The starting design was a nanobody directed at a bacterial DUF4258 domain-containing protein.

Target sequence: MNFIISAHAMQRSTERGIPREMIEEILSNPDKIIDDESGEDGQKVYQSLFTFSNEKTYLVQVFVNVSSEPLVVKTTYRTSKLNKYYES

Starting nanobody: QWQLVESGGGLVQAGGSLRLSCTASGFTVEDYDVGWYRQTAGNEREWVAFIMDFGDTNYADSVKGRFTISRDNAKNTVYLQMNSLKPEDTAVYYCATDYIGAGGHREYWGQGTPVTVSS

Co-folded model of the target and the binder:
Amino acid sequence: MNFIISAHAMQRSTERGIPREMIEEILSNPDKIIDDESGEDGQKVYQSLFTFSNEKTYLVQVFVNVSSEPLVVKTTYRTSKLNKYYES
Amino acid sequence: QWQLVESGGGLVQAGGSLRLSCTASGFTVEDYDVGWYRQTAGNEREWVAFIMDFGDTNYADSVKGRFTISRDNAKNTVYLQMNSLKPEDTAVYYCATDYIGAGGHREYWGQGTPVTVSS
């Protein structure tokens, strides 16, 4: 899988404490991939759970525009709200 | 309509303090990440501070130990407490949030509040 991480996505990943290596792991081996039915066409969300150094588990989401080649990572998100974003 | 409104900017002497406010309408700040950013003329916006929906915070190196981001959920407001201000902190300060949900990813920005730190 070929992808580019946009400057915006790297900025958000830095702000949220998401290292590049984690983004690459998620893109290669996601727990789930979902469509964004209400978003722009071709957007997908790659989702994986990670246990961070504080021993808490967070959902990390990588937003990808799949209408391009290579794929473009548009942003990333990290949350403990699993019921809202992962299990619902 | 999601809206963010910054306030609290102004003129302050070096070494002084200001508290900026970012009041949200149309959504609950507690449910989303909120960040503070600043911009000087002719330059790109610079990240300053971030509060995640689960309450953890992060700061740019240039402001660590001087600035504190916090949230008051009852007032639906995010604050930036700026202490030990320097002339290089002069900028227009913006708050922004990401929307992540059924509508996809979107960003919302306030209009900005100017801060001038005189020597």

All structures and effects on binding described here were computed, and none was measured. Residues are numbered sequentially along each chain.

The nanobody sat against a target helix bearing H8, R12, E15 and R16. Binder D33, D98 and E107 formed salt bridges to the arginines, while binder Y37, W47 and F50 gathered around the glutamate. Nearby, CDR2 met the target strands around Y58 and T79, CDR1 reached target K81, and I100 of CDR3 lay among the target's aromatic rings.

The first mutant was F54W, in CDR2, where phenylalanine rested against target Y58, R78 and T79. After this change, the binder showed a predicted loss in affinity relative to the start, which remained the running best. The mutant could not be placed reliably on the target; perhaps the larger indole did not fit.

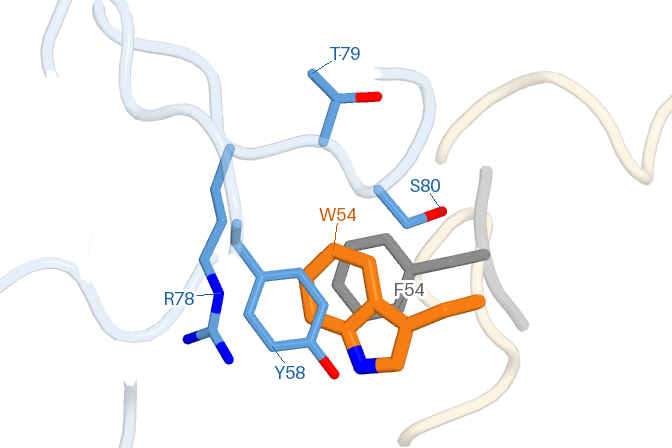
F54W beside target Y58, R78, T79 and S80, with the old side chain gray, the new one orange and target residues blue. In every panel, a dashed line is a polar contact in that particular model; the discussion ignores those that don't recur across predictions.

F50E and E107Y came together. Binder F50 had covered target E15 and R16, while E107 had hydrogen-bonded to target H8 and paired with R12. For this mutant, the interface was predicted to bind far worse. No dependable pose emerged. An acid beside target E15 and the loss of a salt bridge were both plausible costs.

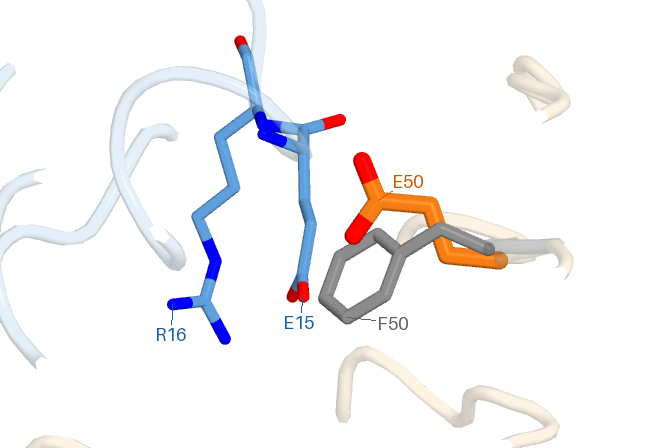
F50E near target E15 and R16, with the mutant laid onto the earlier design's pose.

I100F and G101R altered CDR3. Isoleucine had lain against target F63, Y77 and Y85, while the glycine had no steady partner. With these changes, predicted binding went down. The pose was uncertain, so crowding by either larger side chain is only a guess.

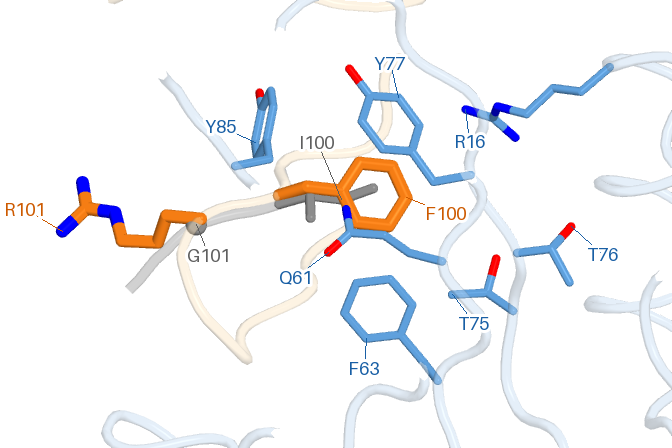
I100F and G101R near target F63, Y77 and Y85.

M52Y replaced a CDR2 methionine that leaned on target R16. Here the change lowered predicted binding. There was no trustworthy structure to inspect, but a rigid ring may follow an arginine's long side chain less easily than flexible methionine does.

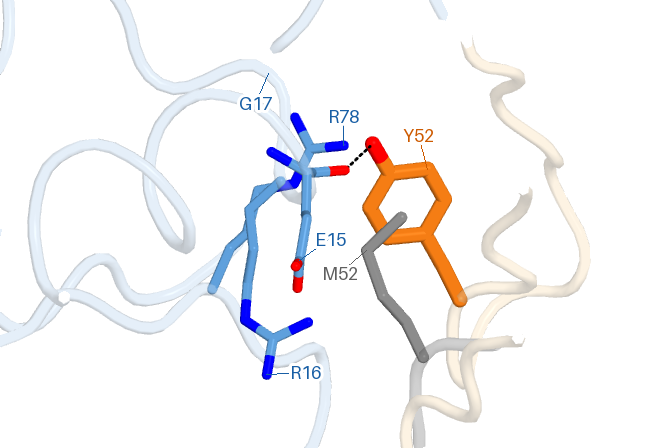
M52Y beside target E15, R16, G17 and R78.

H105D exchanged a CDR3 histidine, which touched target T75, for an acid. Afterward, the binder showed a predicted gain in affinity, and this mutant became the running best. The aspartate hydrogen-bonded to target H8 and T75 and formed a salt bridge with R12. Negative charge probably suited this arginine-rich side of the helix.

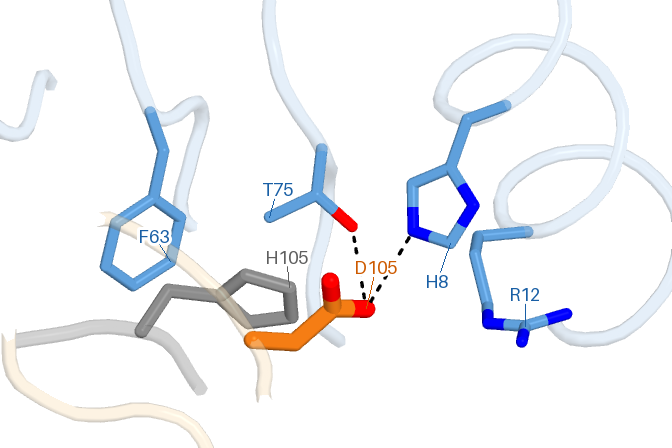
H105D among target H8, R12, F63 and T75.

F54W was then made with D105 in place, the phenylalanine now touching target Y58, R78, T79 and S80. The modelled interface bound far worse, and the change was dropped. No reliable pose was found, and excess bulk remained a reasonable suspicion.

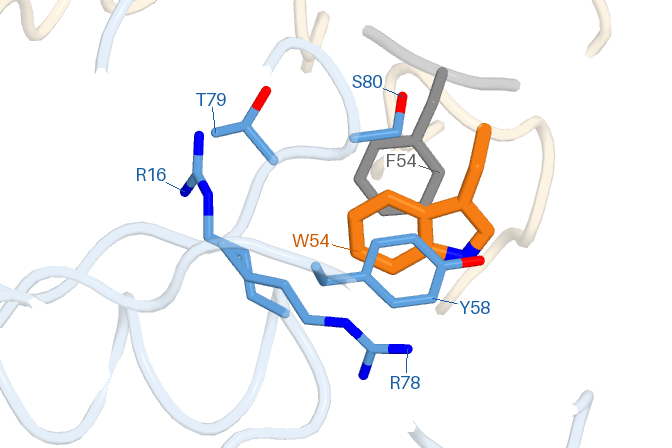
F54W near target R16, Y58, R78, T79 and S80.

N58K was paired with I100L. The CDR2 asparagine had hydrogen-bonded to the backbone of target T14, and the isoleucine had contacted target F63 and Y77. Predicted binding went down sharply, leaving no clear pose. Lysine may have been too long for the backbone bond, or leucine's branching may have matched the rings poorly.

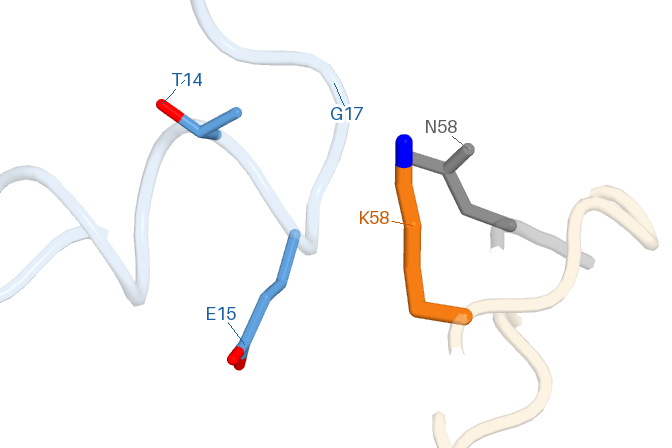
N58K beside target T14, E15 and G17.

F54G removed the ring that lay against target Y58, R78, T79 and S80. This kept predicted binding about steady, and the running best retained phenylalanine. The glycine backbone hydrogen-bonded to target K56, while binder M52 settled against target R78. Such adjustments may have offset the missing ring, which appeared dispensable in this design.

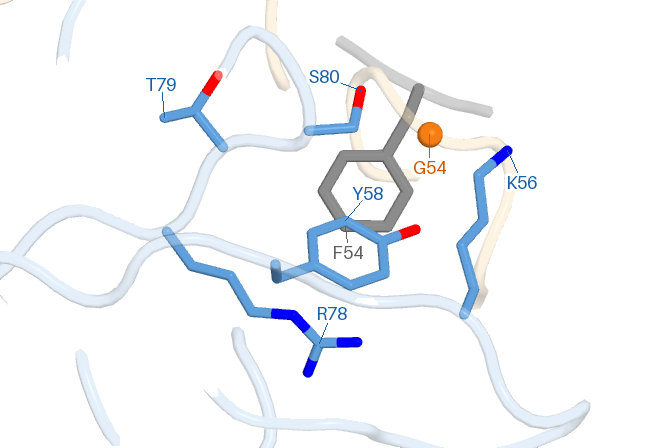
F54G with target K56, Y58, R78, T79 and S80.

F50T put a small polar residue where a CDR2 ring had covered target E15 and R16. The binder showed a computed gain in affinity, and T50 was carried forward with D105. Threonine only grazed target E15, but binder D33 now touched target Y77, and binder D98 pressed against target R12. Removing a bulky hydrophobic group from this charged surface may have let its neighbors seat better.

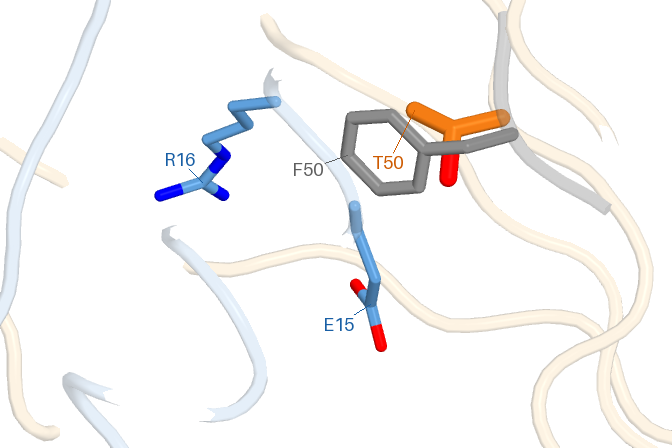
F50T beside target E15 and R16.

D31I replaced the CDR1 aspartate that formed a salt bridge with target K81. For this mutant, the interface was predicted to bind worse. Isoleucine found no lasting partner, and binder E30 and D53 also lost contacts with that lysine. The charge pair probably helped secure this edge of the interface.

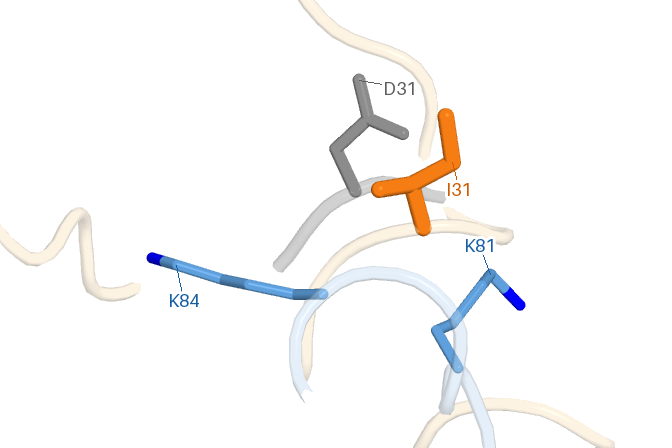
D31I near target K81 and K84.

G101A added a methyl group where the CDR3 backbone hydrogen-bonded to the backbone of target E37. With it, predicted binding went down. Alanine merely brushed target D36, and binder Y99 lost its hydrogen bond to target E37. Glycine may have allowed a loop shape that even a small side chain disturbed.

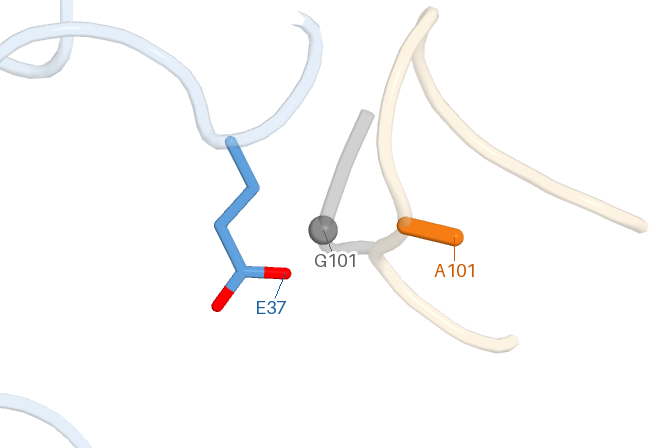
G101A beside target E37.

N58D and A102V followed. The asparagine was now hydrogen-bonded to the backbone of target E15, while the alanine skimmed target D36, E37 and S38. Together the changes greatly lowered predicted binding, and the pose was unresolved. Aspartate lacks the amide that can donate to a backbone carbonyl and could repel target E15, although valine may also have contributed.

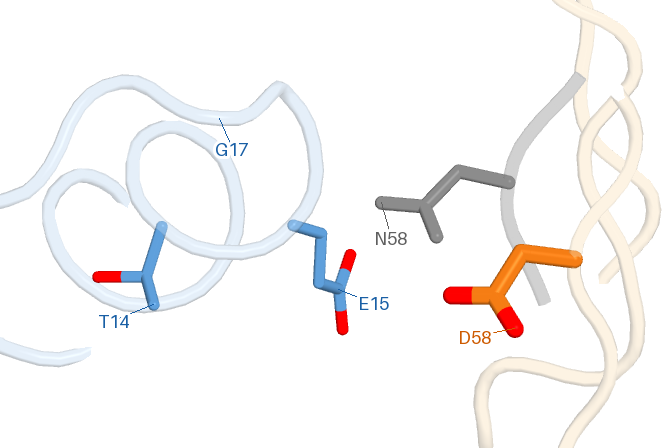
N58D near target T14, E15 and G17.

G103Y placed a ring on a CDR3 residue whose backbone hydrogen-bonded to target D36 and K74. The binder then showed a predicted loss in affinity relative to the running best. Tyrosine made only glancing contact with target D36, S38 and K74, suggesting that its bulk kept the backbone from approaching closely.

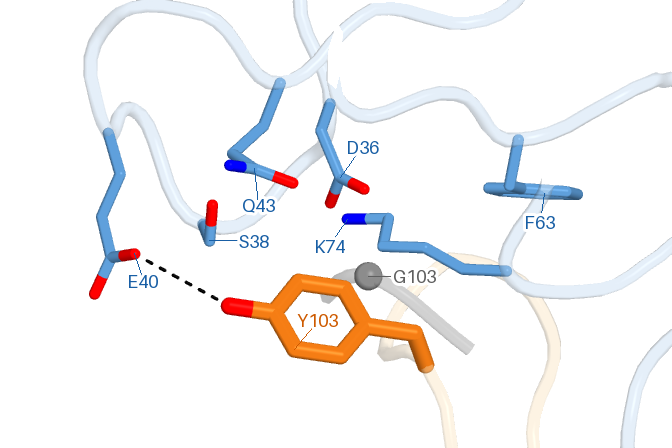
G103Y near target D36, S38 and K74.

D98Q and G103E moved a negative charge along CDR3. The aspartate had formed salt bridges with target R12 and R16, and the glycine backbone had bonded to target D36 and K74. The modelled interface bound worse. Glutamine still lay against target R12 without the salt bridges, and glutamate found no consistent partner. Either the lost charge pairing or the lost glycine could explain the result.

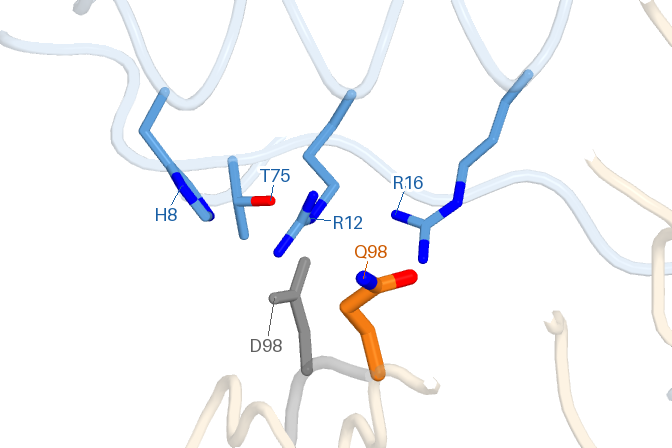
D98Q among target H8, R12, R16 and T75.

D33A and D53Q removed acids from CDR1 and CDR2. Binder D33 had paired with target R16 and touched Y77; binder D53 had hydrogen-bonded to target Y77 and T79 and rested against K81. Predicted binding went up, and both changes joined the running best. The nanobody shifted, leaving alanine without a steady contact, while glutamine lay against target Y58 and S80 and hydrogen-bonded to the backbone of R78. Binder T50 also gained a hydrogen bond to the backbone of target E15. Glutamine's longer reach may have favored this seating, though this mutant alone could not divide the credit.

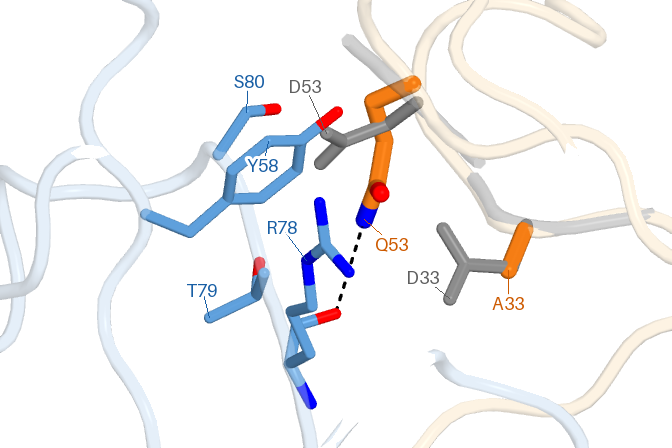
D53Q and D33A with target Y58, R78, T79 and S80, the old binder laid onto the new pose.

F54W was next combined with D105H. In the shifted pose, phenylalanine contacted target K56, Y58 and S80, while the aspartate only grazed target H8. Here the pair lowered predicted binding steeply. Tryptophan lay against target Y58, R78, T79 and S80, and histidine returned to target T75, but binder W47 and T50 lost contacts on the helix. Accommodating the new residues may have cost fit elsewhere.

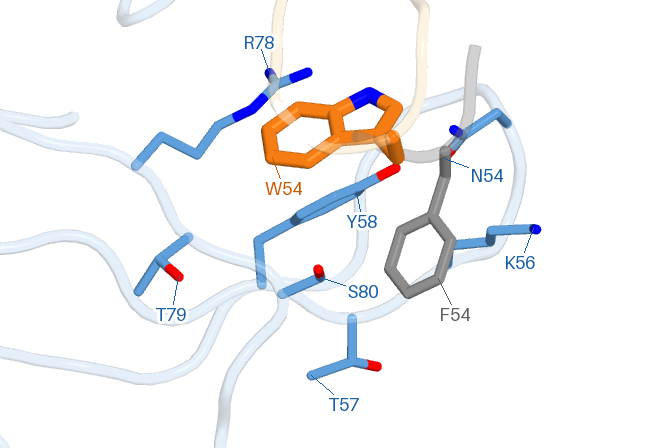
F54W among target K56, Y58, R78, T79 and S80.

Q53D restored aspartate while keeping A33, replacing the glutamine that touched target Y58 and S80 and bonded to the R78 backbone. The binder showed a predicted loss in affinity, so glutamine stayed. The pose shifted again, with aspartate against target T79 and K81 and binder T50 losing its backbone partner. This isolated a benefit of glutamine in the presence of A33, probably through its reach to the target backbone.

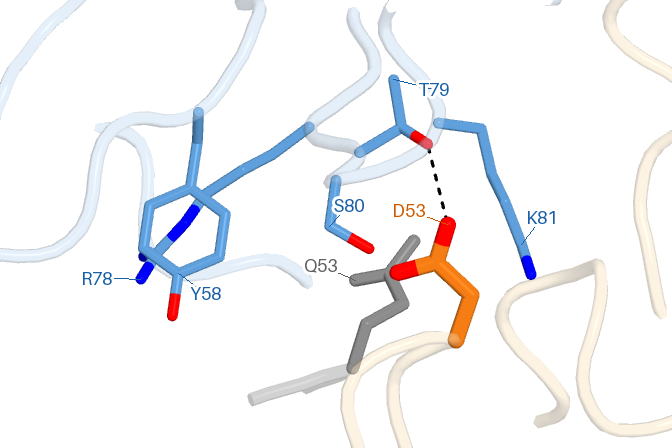
Q53D near target Y58, R78, T79, S80 and K81.

F54W was also made alone in this running best, where F54 rested on target K56, Y58 and S80 and its backbone hydrogen-bonded to Y58. The interface was predicted to bind far worse. The nanobody moved, tryptophan held no steady contact, and binder D31, W47 and T50 each lost an interaction. Tryptophan had fared poorly in every setting tried, which suggested a size limit.

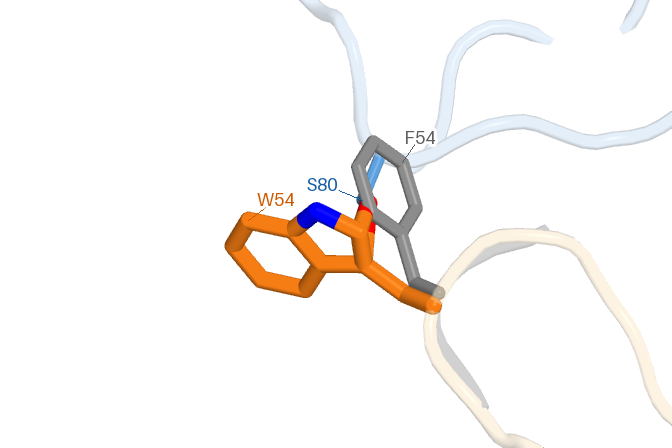
F54W near target S80, with the old binder laid onto the new pose.

F54V and G101Q changed that same phenylalanine, against target K56, Y58 and S80, and a glycine that now only brushed target E37. Predicted binding fell a long way. Valine retained contact with target K56 and Y58, while glutamine found no stable partner and binder D98 lost its backbone hydrogen bond to target Y77. The earlier G101A result made the lost glycine a plausible cause, but valine's share was unknown.

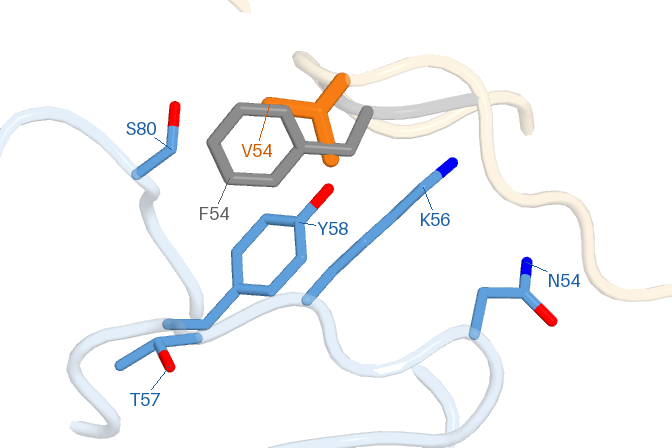
F54V beside target N54, K56, T57, Y58 and S80.

The best design overall carried D33A, F50T, D53Q and H105D. It was predicted to bind far better than the start, with a confidently modelled interface.

Final nanobody: QWQLVESGGGLVQAGGSLRLSCTASGFTVEDYAVGWYRQTAGNEREWVATIMQFGDTNYADSVKGRFTISRDNAKNTVYLQMNSLKPEDTAVYYCATDYIGAGGDREYWGQGTPVTVSS

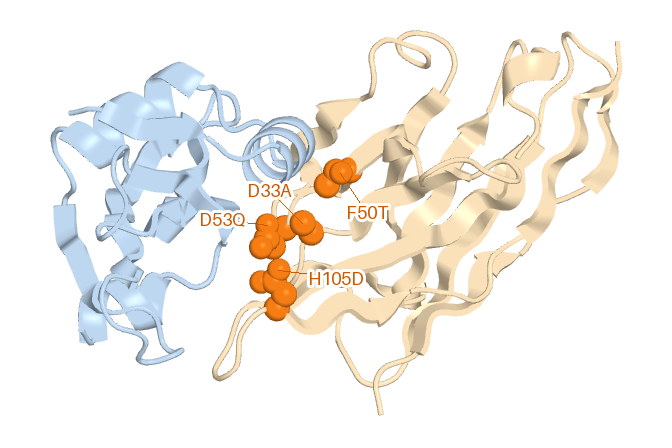
The final complex, with the target pale blue, the binder pale orange and side chains that differ from the start as orange spheres.

Against this target, the predictions favor acids facing the basic residues: binder D98 and E107 at the helix arginines, and binder D31 at target K81. Aspartate is also preferred to histidine at binder position 105, although its contacts faded as the design changed. Around target E15, the favored binder offers Y37 and W47 for packing, with neutral hydrogen-bond donors, T50 and N58, for the backbone. Around target Y58 and R78, it offers flexible M52, the long amide of Q53 (alongside A33), F54 and acidic D56, while its hydrophobic I100 covers target F63 and Y77.

The predictions argue against tryptophan at binder position 54, tyrosine at 52, a hydrophobic replacement for D31, and added side chains at G101 or G103. They also favor leaving binder N58, D98, I100 and E107 in place, with less certainty because those residues were changed only in combination with others.